Fitting an antibody to a Sphingomonas DUF2635 protein

A proline, set between an alanine and a glycine in a short loop, is the landmark of this site on the DUF2635 domain-containing protein from Sphingomonas. The binder is an antibody Fv. All structures here are computed, and every change in binding is a prediction rather than a measurement.

Target: MSDRRFIKPAPGLSVHDPETGRPLVPQGRGVAWNSWWQRRWNDRDVIATTEAEIAAAEKAAEKAAAKAATKPAEGSTEQ

Starting Fv: VH: EVQLQQSGAELVKPGASVKLSCTASGFSITDLIVHWVKQRPEKGLEWIGRIIIRKGDIKYDPKFQDKATITADTSSNTAYLQLSSLTSEDTAVYYCAGLDFSYTAYWGQGTTLTVSS VL: DIQMTQSPASLSASVGETVTITCRASGNIYGYLAWYQQKQGKSPQLLVYNAFNLADGVPSRFSGSGSGTQYSLKINSLQPEDFGSYYCQHALYIPWTFGGGTKLEIK

Predicted structure:
């Protein structure tokens, strides 16, 4: 689609994603631009991002998920 | 330079009301989402509510719906938290916090409220 | 409402050690998680937003991770200035809720 834009929620807000039926992920995604997304933009509910920033955030989340399989805080926990 | 300045400590009697203030300097509060947070001694943090000032959109935790009133006055660059029908359970430190479009977070220094007969 | 379960409640560690604090949400929060540090007698300060992003001025020895309902804050090579309390907080649904906090004591 020729009018694809990369957007994320403005800081401190969450935005419904009508294509997924869930909250728009905080790192954002590429969307086919339409009147619904134009309204979110006009209301400042979303801000611009880039495909590279989204990919970097998703790569960081994958790396973090692999690390999270390791048990946290075992050697120094109190209570 | 850029900060949120909260009003001074309050000592009040049960049943009274109090209005706490949070004034921005170095920027306009219109650009912020302002949150109010309660902290009692040896307790964690409790979110009271927030105002999206550019929209006039106010939301509360239901627990505080009948206790707290959040307002803002853009001409004085100040957000307010009013607490009504005060009891000893309202004794706490109250923080205002602002978040801008760049994820820069601003915290006030806190206001200590003491409710004592 | 989403409840945040934070562990451990307290933690003692030496300068130079690495520690991890965890939070579990009672439902999917889709990465809408923040971490705060509060030093004794001071206001809380934002460390991490949206699970992974360091706030401006936060040292790179801090890192956030997680997805879905499970999130962690890792502090590599603890420094004396890192002692204090740490809180997670979800920022998806109203009301926003905080974890119970972790008091980090440095030996």
């Amino acid at each position: 689609m020729s009018d694809r834009r990369f957007i994320k929620p403005a800081p401190g807000l969450s935005v419904h994603d009508p294509e997924t039926g869930r909250p728009l992920v905080p790192q954002g995604r590429g969307v086919a631009w339409n009147s619904w997304w134009q309204r979110r933009w006009n209301d400042r509910d979303v801000i611009a991002t880039t495909e590279a920033e989204i990919a970097a955030a998703e790569k960081a989340a994958e790396k973090a998920a692999a690390k999270a399989a390791t048990k946290p805080a075992e050697g120094s926990t109190e209570q | 330079e850029v900060q949120l300045q909260q009003s001074g400590a309050e000592l009040v009697k049960p049943g009274a009301s109090v209005k706490l203030s949070c004034t921005a300097s170095g920027f306009s509060i219109t650009d912020l989402i302002v949150h109010w947070v309660k902290q009692r001694p040896e307790k964690g943090l409790e979110w009271i509510g927030r105002i999206i000032i550019r929209k006039g959109d106010i939301k509360y935790d239901p627990k505080f719906q009948d206790k707290a009133t959040i307002t803002a006055d853009t001409s004085s660059n100040t957000a307010y938290l009013q607490l009504s029908s005060l009891t000893s359970e309202d004794t706490a430190v109250y923080y205002c916090a602002g978040l801008d479009f760049s994820y820069t977070a601003y915290w006030g220094q806190g206001t200590t409220l003491t409710v004592s007969s | 409402d989403i409840q945040m379960t934070q562990s451990p409640a307290s933690l003692s560690a030496s300068v130079g050690e690495t520690v991890t604090i965890t939070c579990r949400a009672s439902g999917n929060i889709y990465g809408y998680l923040a971490w705060y540090q509060q030093k004794q007698g001071k206001s809380p300060q934002l460390l991490v937003y949206n699970a992974f992003n360091l706030a401006d001025g936060v040292p790179s020895r801090f890192s956030g991770s997680g997805s879905g309902t499970q999130y962690s804050l890792k502090i590599n090579s603890l420094q004396p200035e890192d002692f204090g309390s740490y809180y997670c907080q979800h920022a998806l649904y109203i009301p926003w809720t905080f974890g119970g906090g972790t008091k980090l004591e440095i030996k």

The prefixes H: and L: mark the binder's heavy and light chains, numbered sequentially along each chain, and target residues have no prefix. The landmark is P11. At the start, the heavy chain covers its loop and reaches R44 and D45, while the light chain lies over S14, the R22 to P26 loop and the helix bearing A61. Each design is built on, and compared with, the best so far, called the incumbent.

What happens with H:I52→L in CDR-H2 and H:L99→Y in CDR-H3? The pair is predicted to diminish binding. H:I52 rests against L13, which leucine only grazes, and H:L99 sits on P11, where tyrosine finds no lasting contact. Both positions give up nonpolar packing, so either could be responsible. The starting design remains the incumbent.

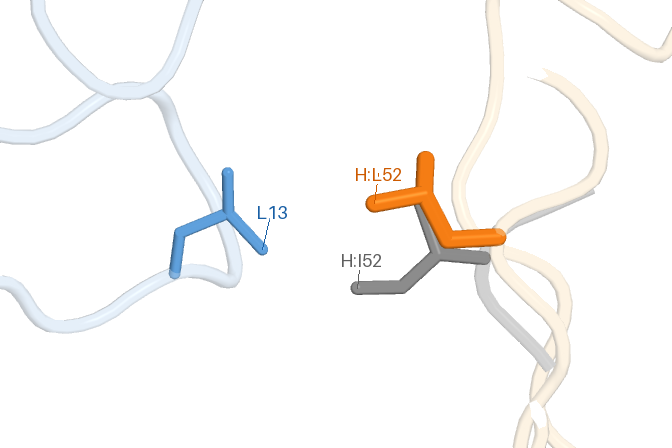
H:I52→L beside L13, with the old side chain in gray, the new one in orange and the target in blue. Each close-up shows one of several predicted models, with close polar atoms joined by dashes; the text counts only contacts that most of the models share.

How does the Fv respond to H:L99→N with L:Y32→F in CDR-L1? The pair is predicted to be tolerated, leaving binding about the same. Asparagine trades packing on P11 for a hydrogen bond to its backbone. Phenylalanine, lacking the hydroxyl, loses tyrosine's bond to the L24 backbone but keeps S14 and P26 and adds P9. These exchanges may roughly balance, and neither is adopted.

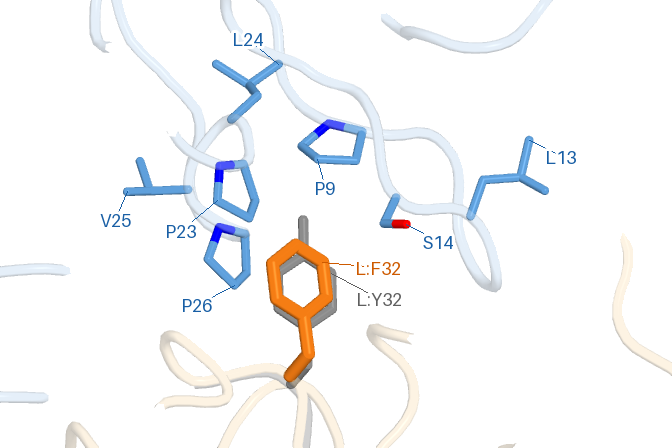
L:Y32→F among P9, S14, L24 and P26.

What about L:Y32→R together with L:W96→F in CDR-L3? The modelled interaction gets much weaker. No reliable pose emerges, so only the old contacts can guide us. L:Y32 lies against S14 and P26, and L:W96 against G12. A flexible, charged arginine may be a poor replacement for a flat ring on this uncharged patch, though the smaller ring at L:96 could also matter.

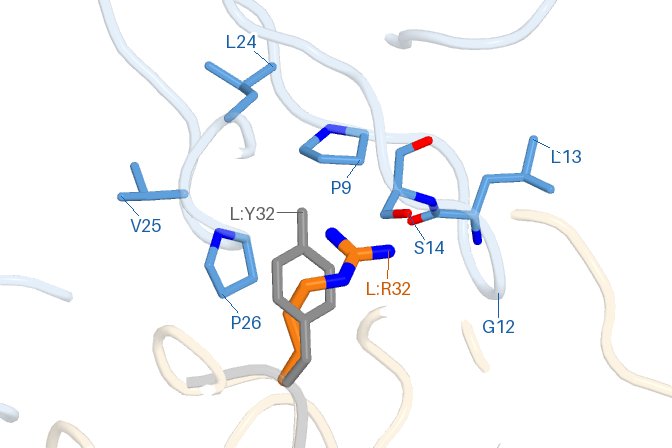
L:Y32→R, overlaid on the incumbent's pose, near S14, L24 and P26.

Where do H:R54→W in CDR-H2, H:F101→M in CDR-H3 and L:G31→L in CDR-L1 lead? They are predicted to boost binding. H:R54 bonds to the backbone of R44 but places one positive charge beside another. Tryptophan gives up that bond and packs on R44 without the repulsion. Methionine keeps A10 and exchanges R44 for P11, while leucine packs on P26, which glycine hardly reaches.

Nearby, H:D31 forms a salt bridge with R44, and H:K55 settles against D43 and bonds to its backbone. Charge relief and added packing are both plausible causes, and all three substitutions pass into the new incumbent.

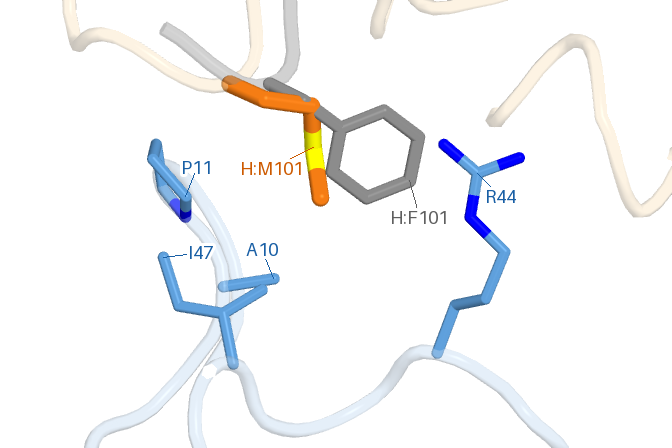
H:F101→M with A10, P11, R44 and I47.

What follows from H:M101→S and H:Y103→N, both in CDR-H3? This design is predicted to be damaging. Serine leaves A10 and only brushes P11, whereas asparagine still packs on P11 as tyrosine does. The salt bridge between H:D31 and R44 also disappears. The contacts point more toward the loss of methionine's nonpolar reach, without proving it, and the incumbent stays.

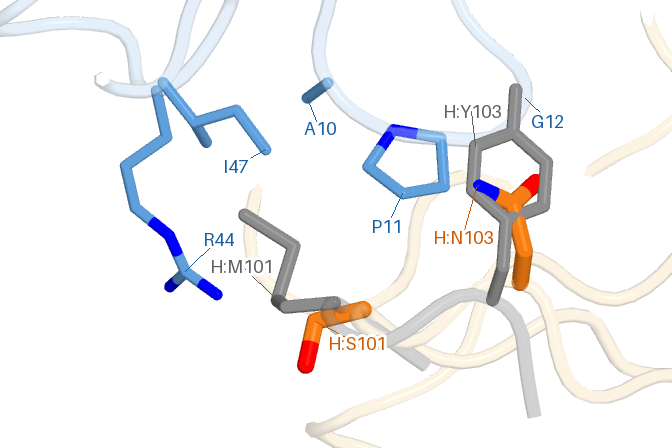
H:M101→S and H:Y103→N near A10, P11, G12 and R44.

How do H:I33→M in CDR-H1, H:K55→R in CDR-H2 and H:D100→E in CDR-H3 fare? They are predicted to diminish binding sharply, and the complex cannot be placed with confidence. In the incumbent, H:I33 covers G12 and L13, H:K55 engages D43 and pairs with D45, and H:D100 skims P11. Each replacement keeps its charge or nonpolar character but reaches farther, which suggests that shape matters somewhere among these positions.

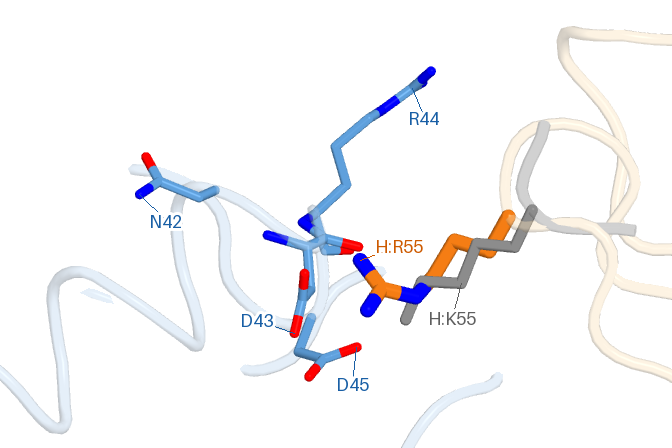
H:K55→R, overlaid on the incumbent's pose, beside D43, R44 and D45.

What is the effect of H:L99→F with the CDR-L1 substitutions L:Y30→R and L:L31→M? The modelled interaction becomes far weaker, with no trustworthy pose to inspect. The original residues pack on P11, on R22 and P23, and on P26, respectively. Arginine at L:30 would bring positive charge close to R22, and phenylalanine may fit poorly at P11, but both explanations are conjecture.

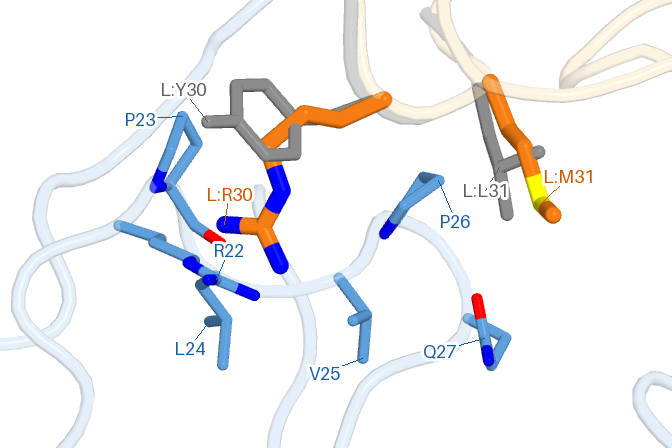
L:Y30→R and L:L31→M, overlaid on the incumbent's pose, along R22, P23 and P26.

Suppose H:W54→R is combined with H:M101→L and H:Y103→R? The combination is predicted to diminish binding. The restored arginine bonds to the backbones of D43 and R44, but again sets like charges together, and H:D31 loses its salt bridge. Leucine drops A10 and scarcely meets P11, while H:R103 still packs there. The extra hydrogen bonds apparently do not pay for the repulsion and thinner packing.

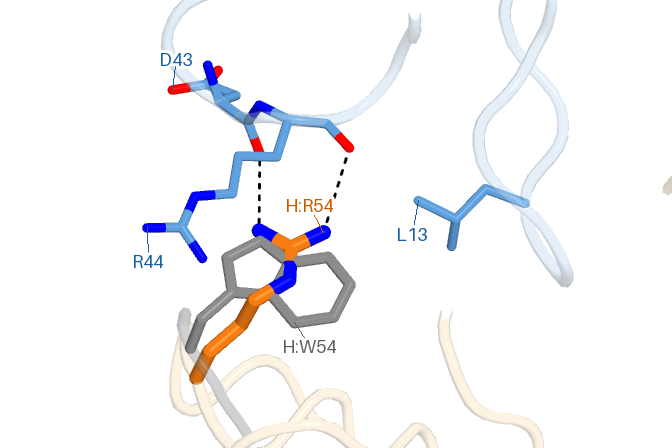
H:W54→R beside L13, D43 and R44.

What comes of L:A51→T in CDR-L2 and L:I94→P in CDR-L3? They are predicted to be advantageous, and both join the incumbent. Neither position touches the target consistently, before or after, so the contacts do not explain the gain. Proline restricts the backbone and might steady the loop carrying L:L92, which bonds to S14, but that idea is untested.

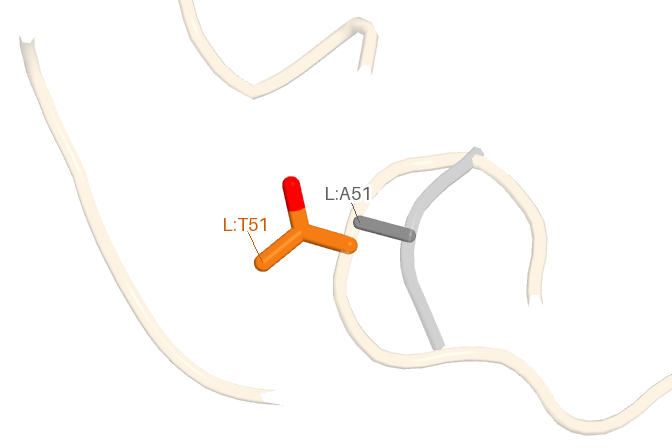
L:A51→T, with no target residue close enough to be drawn.

How does the incumbent take H:L99→V, H:Y103→M and L:Y32→F? Predicted binding is greatly diminished. The shorter valine barely reaches P11, although methionine maintains the packing there from H:103. Phenylalanine again gains P9 and loses the bond to L24, and framework residue L:L11 picks up G75 in the target's tail. Since L:Y32→F is tolerated alongside H:L99→N, suspicion leans toward the heavy chain, where valine offers neither leucine's reach nor asparagine's hydrogen bond.

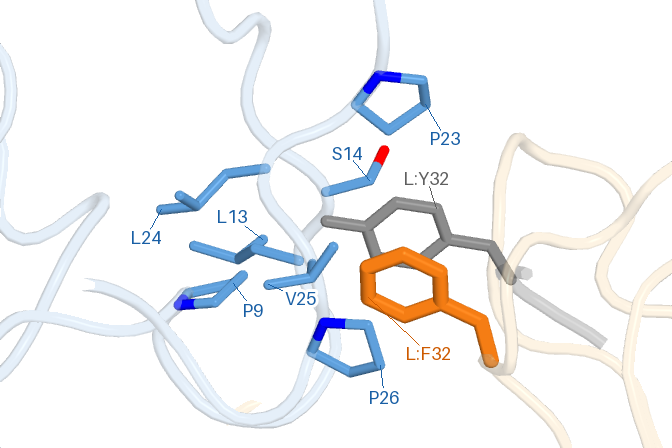
L:Y32→F surrounded by P9, S14, L24 and P26.

What do L:Y30→L in CDR-L1 and L:L92→F and L:Y93→W in CDR-L3 do? The three are predicted to be highly damaging. Leucine keeps R22 but lets go of P23, which both new rings now contact. Meanwhile, the backbone at L:92 loses its hydrogen bond to S14, and L:Y32 loses its packing on that serine. The bulkier side chains may be levering the light chain away from S14.

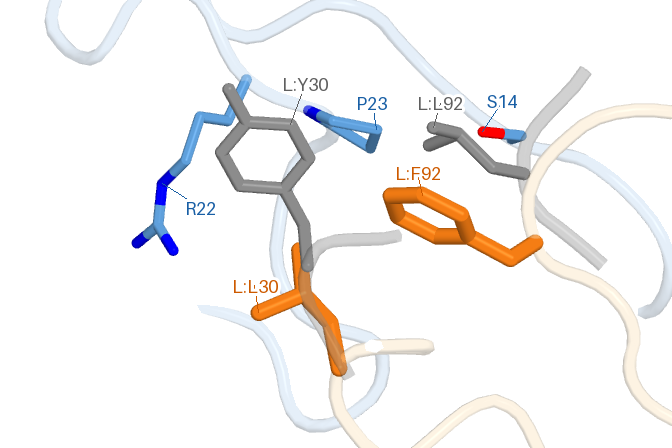
L:Y30→L and L:L92→F near S14, R22 and P23.

And if the substitutions are H:W54→Y, H:Y103→N and L:L31→G? The modelled interaction weakens greatly, and no dependable pose is found. All three side chains shrink, at positions that pack on R44, P11 and P26, respectively. Thinning several parts of the interface together may be too costly, though no single share can be assigned.

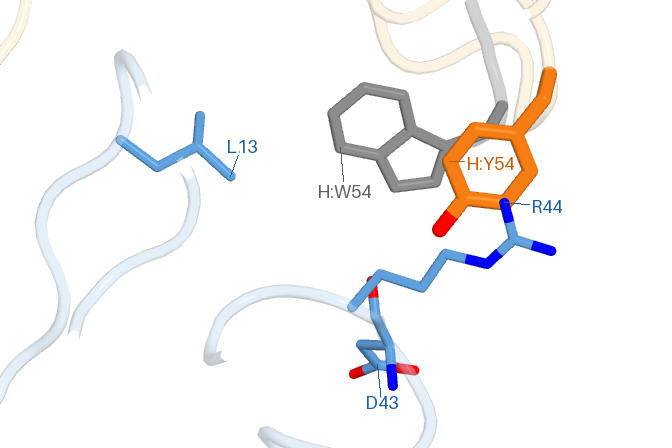
H:W54→Y, overlaid on the incumbent's pose, near L13, D43 and R44.

What results from H:K55→G, H:Y103→R and, in CDR-L2, L:F52→S? They are predicted to diminish binding severely, leaving the pose uncertain. Glycine removes the positive side chain that serves the acidic D43 and D45, and serine removes the ring lying on A61 and A64. Arginine also replaces the tyrosine on P11. Losing the salt bridge and the helix contact together is a reasonable, unconfirmed explanation.

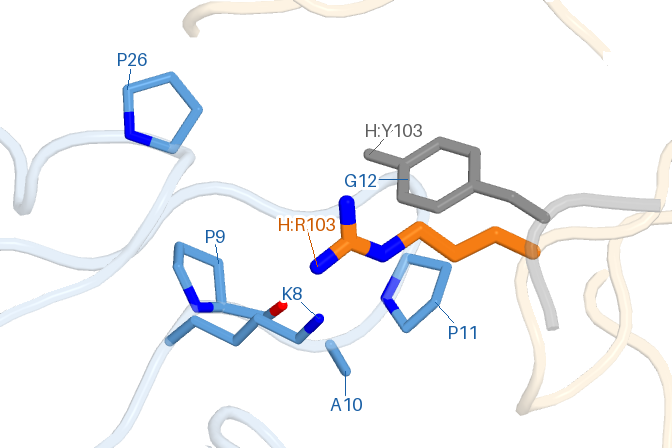
H:Y103→R, overlaid on the incumbent's pose, near A10, P11 and G12.

How do H:D57→E in CDR-H2, H:T104→N in CDR-H3 and L:W96→L play out? The modelled interaction gets stronger, and all three are carried forward. Neither heavy chain position holds a steady target contact, and leucine gives up what is by now a faint touch on G12. Elsewhere, H:W54 gains a hydrogen bond to the D43 backbone, while H:M101 slips off P11. The benefit may come from a small resettling of the loops, since the new side chains add no direct contact.

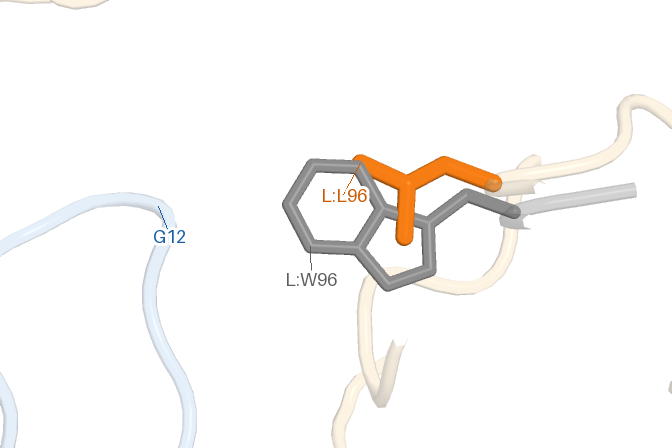
L:W96→L next to G12.

What about H:Y103→N paired with H:A105→L in CDR-H3? The pair is predicted to be tolerated, with no clear gain, so the incumbent stands. Asparagine keeps P11 but lacks the bond that tyrosine now makes to the G12 backbone, and H:105 stays clear of the target. H:K55 takes over the D43 backbone bond from H:W54, and H:M101 leaves A10. A ring at H:103 seems dispensable here, hinting that the earlier losses involving H:Y103→N owe more to its companions.

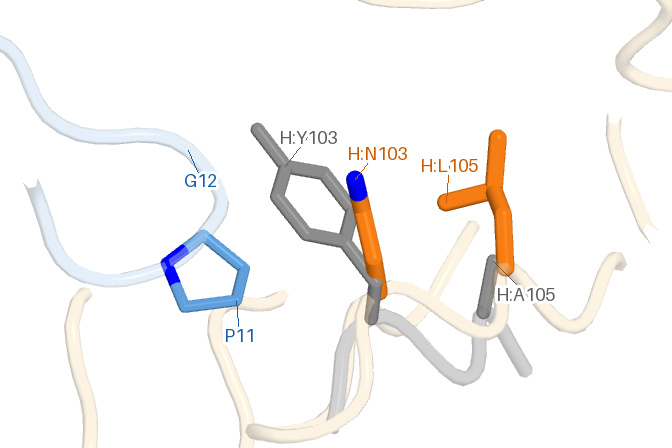
H:Y103→N and H:A105→L near P11 and G12.

What happens when H:I52→M accompanies H:L99→Y? The design is predicted to be very damaging. Methionine still packs on L13, but tyrosine again fails to hold P11, and the pose shifts. H:I33 comes off G12 and L13, and the salt bridge from H:D31 to R44 breaks. New bonds from H:R50, H:K55 and H:Y103 to the backbones of G12, D43 and P9 do not make up for this. A large ring at H:99 may simply not fit.

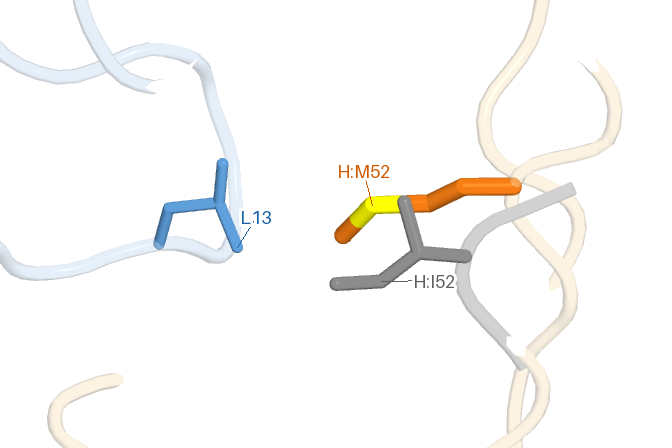
H:I52→M beside L13.

Which design is best overall? It combines H:R54→W, H:D57→E, H:F101→M, H:T104→N, L:G31→L, L:A51→T, L:I94→P and L:W96→L. It is predicted to bind far more strongly than the start, with a confidently modelled interface.

Final Fv: VH: EVQLQQSGAELVKPGASVKLSCTASGFSITDLIVHWVKQRPEKGLEWIGRIIIWKGEIKYDPKFQDKATITADTSSNTAYLQLSSLTSEDTAVYYCAGLDMSYNAYWGQGTTLTVSS VL: DIQMTQSPASLSASVGETVTITCRASGNIYLYLAWYQQKQGKSPQLLVYNTFNLADGVPSRFSGSGSGTQYSLKINSLQPEDFGSYYCQHALYPPLTFGGGTKLEIK

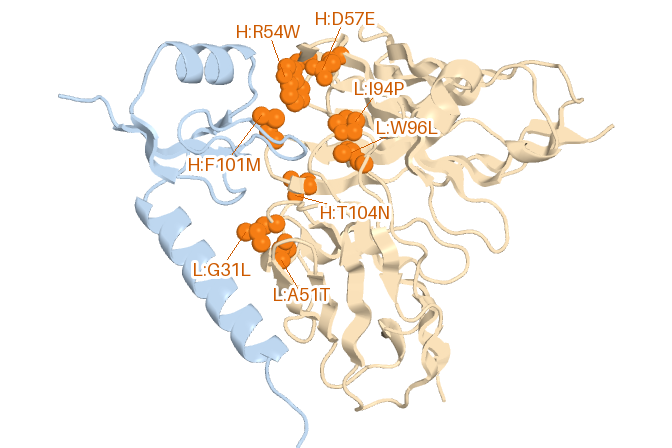
The whole final complex, with the target in pale blue, the binder in pale orange and side chains that differ from the start as orange spheres.

What does this target want from a binder? The predictions favor close, mostly nonpolar packing from A10 to L13, supplied by H:I33, H:I52, H:L99 and H:M101, with tyrosine or asparagine at H:103. Around R44, they favor the neutral ring of H:W54 and the negative charge of H:D31, with positive H:K55 facing D45. On the light chain, they favor L:Y30 on R22 and P23, L:L31 and an aromatic L:32 on P26, L:F52 on A61, and the backbone bond from L:L92 to S14.

The predictions argue against positive charge beside R44 or R22, aromatic rings at H:99, added bulk at L:92 and L:93, and stripping back H:K55 and L:F52. Positions without direct contacts also deserve exploring. Because every design changes several residues, these preferences are inferences from combinations.